Nanobody edits against a Sphingomonas DUF3617 family protein

The target, a DUF3617 family protein from Sphingomonas, has this sequence: MTGRVRYAFLGVALTAAAPATLLSQIAPGLWEFSGPRNAPVRRVCLREPEVLARVEHQRRNCTQSIVRNDSITAIVDYTCPGAGFGNSKITMLTPRSMRIETQGISGEAPFAYVVQARRIGPCPAH

The starting nanobody binder, numbered sequentially rather than by an antibody scheme: QVQLQESGGGLVQPGGSLRLSCAASGLTSSAITWSWYRQAPGKERELVATTLSSSGITQYADSVKGRFTISRDNAKNTVSLQMNSLKPEDTAVYYCNLAGPVRGTNYNYWGQGTQVTVSS

Here is the predicted structure of the unmutated complex.
């Protein structure tokens, strides 16, 4: 009695997963902002993590345009009607820490500075 | 250190045109904000036109839209303001402003200003 077993090799097509983009890795939660130099450290509950790019205009309704968004660098342009605009270059240092170089116009005043942003935990309960 | 040199101001009749230029030396960053401001006698300084060097975002004061055009030349590190259909109300000292990121330090540079006079 000879049973013939056919080996079927299921070829798993290994689709290379695209590296996660920097902006997709920004988790909501409590973020700590350090800088510019000698400024007090600020802690902010970010419910919309994409707002991280709008450091000068965090509490404004703005339109964003993503210039670059790879795994370690994002460049975001944003415009806030009546409040100005900005360009932010975000560099991922770790998944929970970013360097943000930002510049633009706030109201009618120019701004340019660097901040460090670090996620330090969940937002406090209500 | 960044230094700004403005040029192109002068006297022109109403309806005329002028082109202002501002050259920067000592730039080390390509992601910078160029702006033109103006200050008329007895008035506060106002933003006229601004552009980001990296993205081409531009904004203009309502009083100059359609008449003024900001442009830049990355190879020469210059910004220009083409001013067409000039009016007496455009008479002011025009200032070039450059802002950009620096590691650990903000910087914000102003030119010395160039006079524009629109008069018959």
């Amino acid at each position: 009695m000879t049973g013939r077993v056919r080996y079927a090799f299921l070829g798993v097509a290994l689709t290379a997963a695209a590296p996660a983009t920097l902006l997709s890795q920004i988790a909501p939660g409590l973020w700590e902002f350090s800088g510019p130099r000698n400024a007090p450290v600020r802690r902010v509950c970010l419910r919309e993590p994409e707002v991280l790019a709008r450091v000068e205009h965090q509490r404004r309704n703005c339109t964003q345009s993503i210039v670059r968004n790879d795994s370690i660098t994002a460049i975001v342009d944003y415009t806030c009607p009546g409040a100005g605009f900005g360009n932010s270059k975000i560099t991922m240092l770790t998944p929970r820490s970013m360097r943000i170089e930002t510049q633009g116009i706030s109201g009618e005043a120019p701004f340019a500075y660097v901040v460090q942003a670090r996620r330090i935990g969940p937002c406090p309960a209500h | 250190q960044v230094q700004l040199q403005e040029s192109g101001g002068g006297l022109v009749q109403p309806g005329g045109s002028l082109r202002l230029s501002c050259a920067a030396s000592g730039l080390t960053s390509s992601a910078i904000t160029w702006s033109w401001y103006r200050q008329a006698p007895g008035k506060e300084r106002e933003l006229v036109a601004t552009t980001l060097s990296s993205s081409g975002i531009t904004q203009y004061a309502d009083s100059v839209k359609g008449r003024f055009t900001i442009s830049r030349d990355n190879a020469k590190n210059t910004v220009s303001l083409q001013m067409n259909s000039l009016k007496p109300e455009d008479t002011a000292v025009y200032y070039c402003n450059l802002a950009g990121p620096v590691r650990g330090t903000n910087y914000n540079y102003w030119g010395q200003g160039t006079q524009v006079t629109v008069s018959s």

All structures and effects on binding here are computed predictions, not measurements.

1. What is predicted to happen to binding in the T33F variant? It likely goes down. In the starting design, the parent sequence for now, CDR1 residue T33 rests against target F85, G104 and I105 and hydrogen-bonds to target Q103. With phenylalanine, the binder cannot be placed reliably. The ring may be too bulky here, and it lacks threonine's hydroxyl.

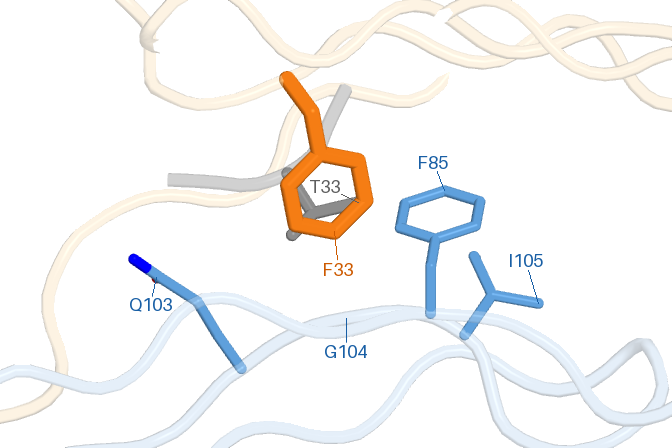
Binder edit T33F near target F85, Q103, G104 and I105, with the old side chain gray, the new one orange and target residues blue. The close-ups each come from a single predicted structure, whose polar contacts are dashed; some don't hold up in repeat predictions, and the text doesn't count them.

2. Is L52Y predicted to be affinity-enhancing, affinity-reducing or affinity-neutral? Strongly affinity-reducing. The parent's L52, in CDR2, lies against target F85, N87 and Q103, whereas the variant has no dependable binding position. A long, rigid aromatic side chain probably cannot settle where the compact leucine does.

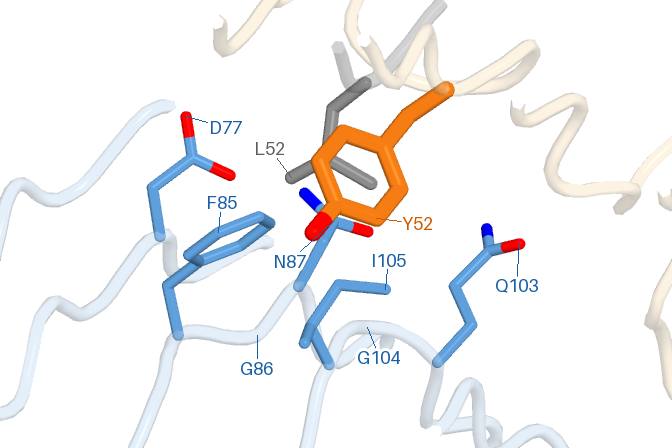
Binder edit L52Y with target F85, G86, N87 and Q103.

3. What is the expected consequence of combining L52F and I57L? Reduced binding. These CDR2 positions both touch target F85, with binder L52 also meeting target N87 and Q103, and binder I57 meeting target D77. The variant's placement is uncertain. Given the tyrosine result, a ring at 52 is the natural suspect, but this pair cannot separate the edits.

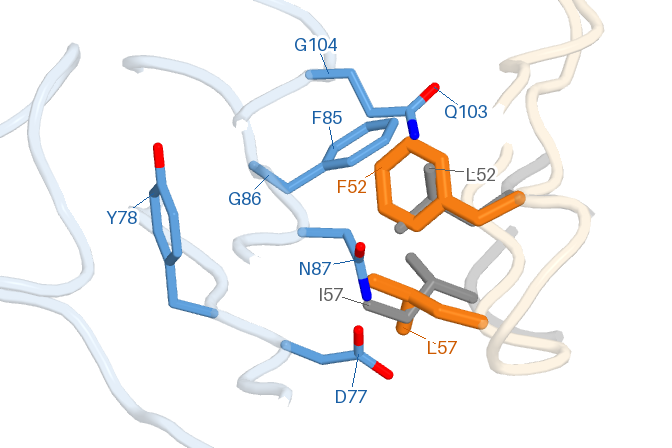
Binder edits L52F and I57L with target D77, F85, N87 and Q103.

4. Would I32V hurt the binder's modelled grip on the target? No, it would improve it greatly. In CDR1, I32 hydrogen-bonds through its backbone to target Q103, while valine only grazes that residue. The contacts do not explain the gain, though a smaller side chain might let the loop sit more comfortably. I32V joins the parent sequence.

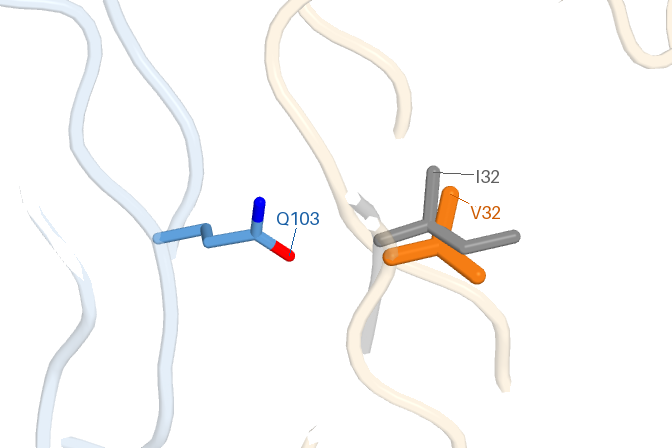
Binder edit I32V beside target Q103.

5. Is the variant with S35R and N97A predicted to be a stronger binder? No, it is a much weaker one. The parent's S35, in CDR1, just reaches target I105, and N97, in CDR3, leans on target P110. The variant yields no trustworthy arrangement of the complex. Arginine may force bulk and charge into a nonpolar spot, or alanine may leave a gap by the proline. Either could be responsible.

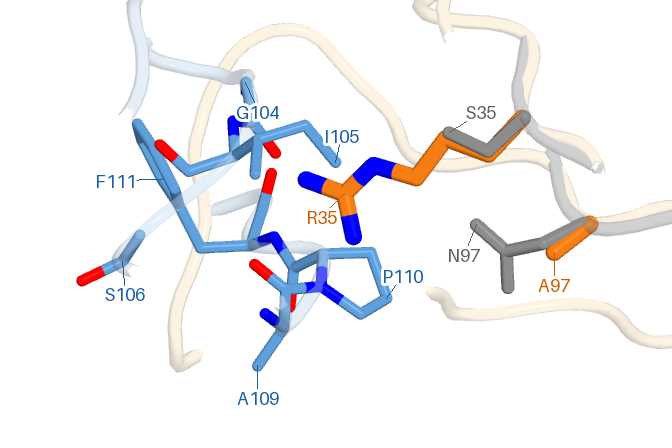
Binder edits S35R and N97A, laid onto the earlier design's pose, near target I105 and P110.

6. What happens to predicted binding in the N97F variant? It likely drops sharply. Phenylalanine touches target P110, as asparagine does. Farther off, binder L52, S54 and S55 gain contacts with target D77, while binder Q59 leaves target F85. Rings often pair well with proline, but these distant changes suggest that this one disturbs how the binder sits.

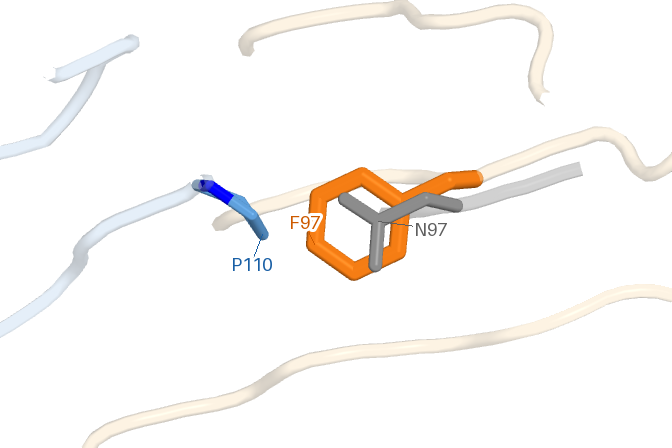
Binder edit N97F beside target P110.

7. Does the prediction class T33L as affinity-enhancing, affinity-reducing or affinity-neutral? Affinity-reducing, by a wide margin. Leucine still meets target F85 and G104, but gives up threonine's contact with target I105 and its hydrogen bonds to target Q103. Binder A31 also loses its bond to that glutamine, and new contacts from binder V32 and Y37 do not appear to compensate. Together with T33F, this suggests that position 33 needs a small side chain able to hydrogen-bond.

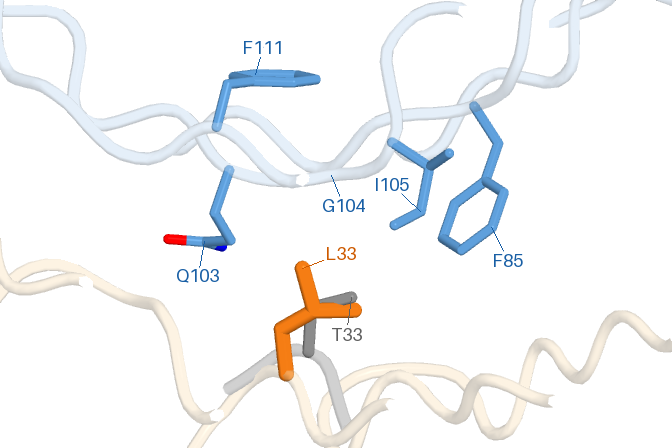
Binder edit T33L with target F85, Q103, G104 and I105.

8. How can the computed effect of N106D be summarised? Essentially unaltered binding. In CDR3, N106 hydrogen-bonds to the backbone of target A112 and lies against target A112 and Y113. Aspartate, which lacks the amide's hydrogen-bond donor, keeps no lasting contact. Those interactions therefore seem dispensable in this parent, although the edit brings no gain and is not kept.

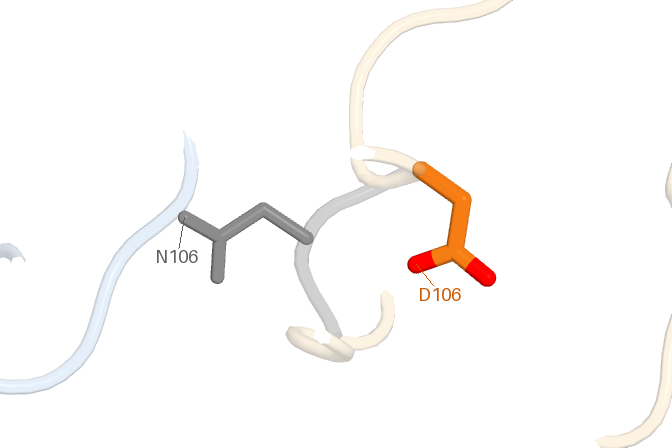
Binder edit N106D, with the old binder laid onto the new pose and no target residue close enough to draw.

9. Would I57L alone be expected to hurt the binder's grip? No, it would improve it. Leucine touches target D77 and F85 just as isoleucine does, but the binder shifts. Binder A31 and T33 release their hydrogen bonds to target Q103, and T33 instead bonds to the backbone of target G104 and F111 and meets target P110. Leucine's different branching may permit this new seating. The result also casts more suspicion on L52F in variant 3, although that variant had a different parent. I57L is carried forward.

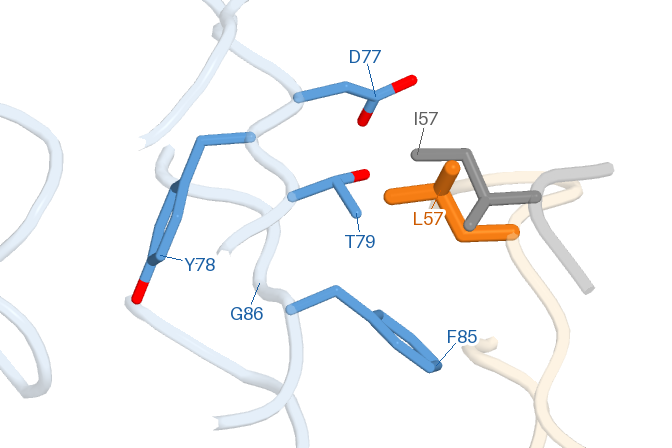
Binder edit I57L with target D77, T79 and F85.

10. Is the variant with S54R and G100A a stronger binder in the model? Yes, stronger. In the current parent, CDR2 residue S54 hydrogen-bonds to target Q103. Arginine keeps the backbone bond to that residue, lies along target N87, K89 and Q103, and hydrogen-bonds to the target's N87 side chain and N87 and E101 backbone. In CDR3, position 100 only brushes target A112, whether glycine or alanine. Arginine's reach across the polar strands is a plausible explanation, but alanine could also help by stiffening its loop. Both edits enter the parent sequence.

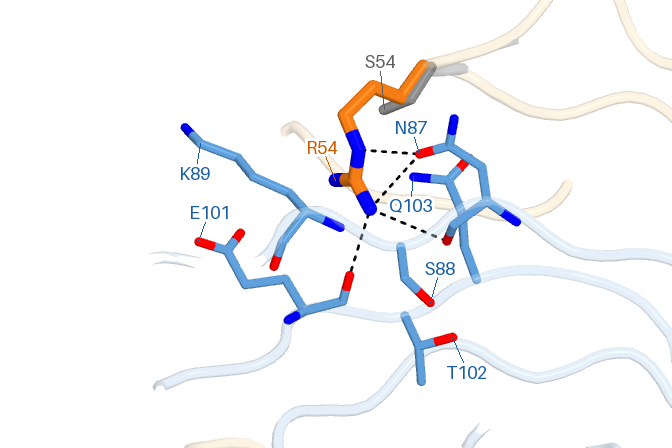
Binder edit S54R with target N87, K89, E101 and Q103.

11. What does L52Y do to predicted binding in this updated parent? It likely falls steeply. Binder L52 now touches target F85, G86, N87, Q103 and G104. Tyrosine gains a hydrogen bond to N87 but loses F85, G86 and G104. Binder T33 also leaves target P110 and the G104 and F111 backbone, returning to Q103. As in variant 2, the ring seems a poor match, and an added hydrogen bond does not replace leucine's close fit.

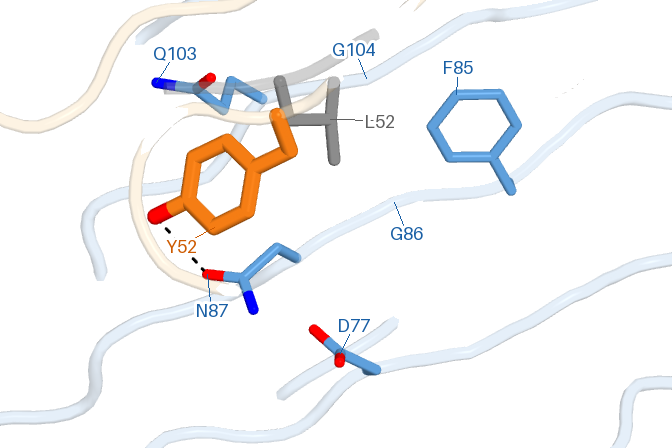
Binder edit L52Y with target F85, G86, N87, Q103 and G104.

12. Are V32P and S53H together expected to enhance affinity, reduce it or leave it alone? They reduce it substantially. The parent's S53, in CDR2, hydrogen-bonds to target Q103 through both backbone and side chain, while histidine hardly reaches it. Binder V32 skims target Q103 and A112, and proline skims only Q103. Binder T33 also loses target G104 and P110. The missing serine bonds could be the cause, as could proline's constraint on the CDR1 backbone.

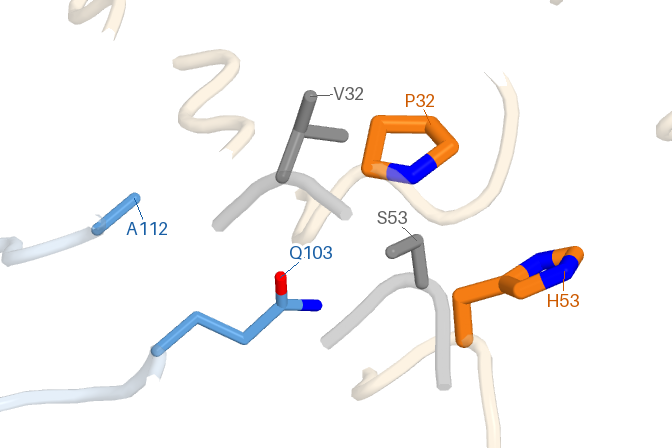
Binder edits S53H and V32P with target Q103 and A112.

13. What is the predicted consequence of pairing A99G with A100R? Greatly reduced binding. In CDR3, the methyl group of A99 sits against target P110 and F111. Glycine loses both and retains only a faint touch on target A112, while arginine at 100 engages the target no more than alanine does. Binder S53 also loses its backbone bond to target Q103, and binder N106 leaves target Y113. Removing a small nonpolar contact and loosening the loop could explain this, but arginine may share the blame.

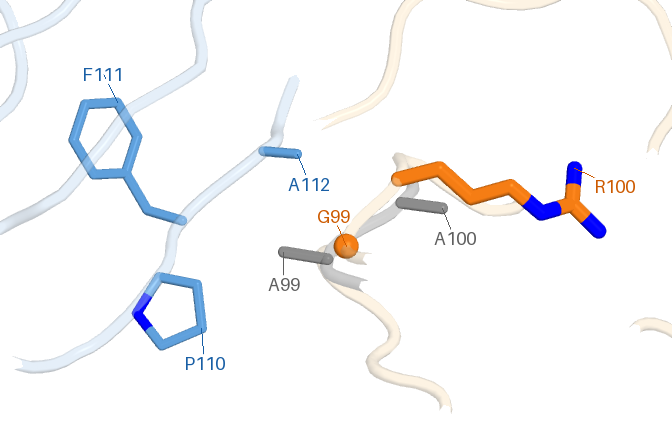
Binder edits A99G and A100R with target P110, F111 and A112.

14. Would T105D weaken the modelled grip on the target? No, binding should hold steady. CDR3 residue T105 touches P36 and hydrogen-bonds to the backbone of R37, both in a target loop. Aspartate preserves these contacts and adds a salt bridge to R37. Such a charge pair may repay little more than the cost of displacing water. The parent sequence keeps threonine.

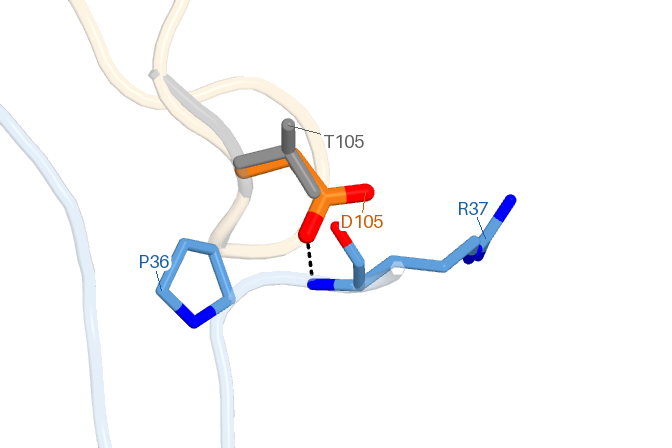
Binder edit T105D with target P36 and R37.

15. Is the variant with L57T and N108I computed to bind more strongly? No, it binds about as well. Threonine trades binder L57's close contact with target D77 and F85 for a hydrogen bond to D77. In CDR3, N108 scarcely meets target P110, whereas isoleucine nestles against target P110 and F111. Binder T33 leaves target G104 and P110 and bonds to Q103 again, so that switch need not be costly in itself. The edits may offset each other or may each matter little, and neither is kept.

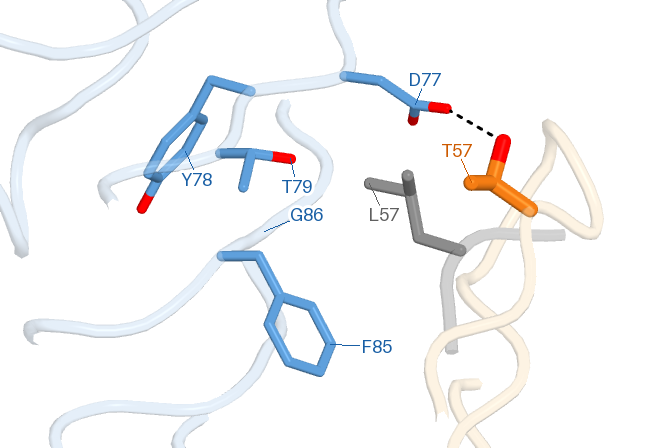
Binder edit L57T with target D77, T79 and F85.

16. What is expected to happen to binding in the L52K variant? It likely goes down a long way. Lysine forms a salt bridge with target D77, hydrogen-bonds to the backbone of target G86 and still touches target F85, but abandons leucine's contacts with target N87, Q103 and G104. The binder shifts, with T33 exchanging target G104, P110 and F111 interactions for F85 and Q103. As with the aromatic replacements, leucine's compact, nonpolar shape appears hard to substitute.

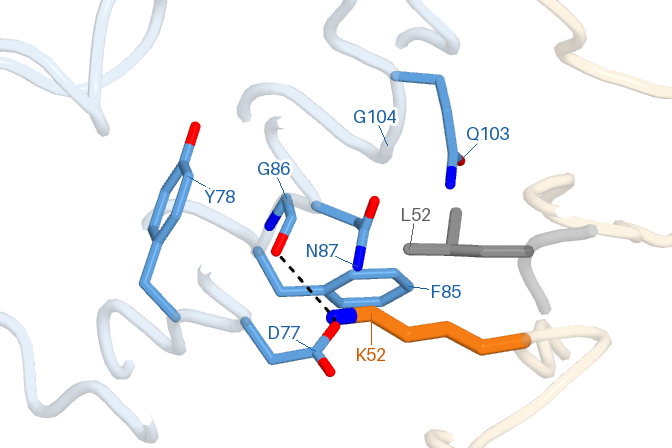
Binder edit L52K with target D77, F85, G86, N87 and Q103.

The best design overall is variant 10, carrying I32V, S54R, I57L and G100A. It is predicted to bind far better than the start, and its interface is modelled with confidence: QVQLQESGGGLVQPGGSLRLSCAASGLTSSAVTWSWYRQAPGKERELVATTLSRSGLTQYADSVKGRFTISRDNAKNTVSLQMNSLKPEDTAVYYCNLAAPVRGTNYNYWGQGTQVTVSS

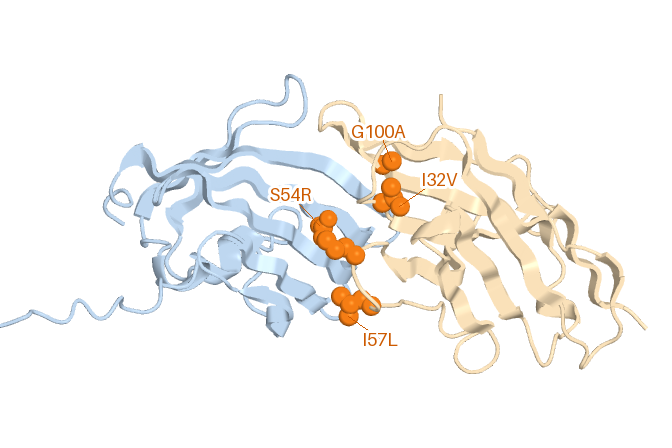
The whole final complex, with the target pale blue, the binder pale orange and the side chains that differ from the start as orange spheres.

The predictions favor a binder that fits closely over the target strands bearing F85 to N87, Q103 to I105 and P110 to A112. Binder L52 and T33 carry this fit: leucine is preferred at 52, and a small, hydrogen-bonding threonine at 33. Binder T50, L57 and Q59 help surround target F85, with leucine favored over isoleucine at 57. Valine is favored at 32, for reasons the contacts leave open.

Nearby, the favored design places S53 at target Q103, a long polar R54 across target N87 and E101, and a small A99 against target P110 and F111, though these positions were only edited in pairs. Binder positions 105 and 106 appear more forgiving.

The predictions argue against aromatic or lysine side chains at 52, large hydrophobic ones at 33 and phenylalanine at 97, as well as the pairs S35R with N97A, V32P with S53H, and A99G with A100R. They favor preserving the close central fit over adding a salt bridge or hydrogen bond at its expense.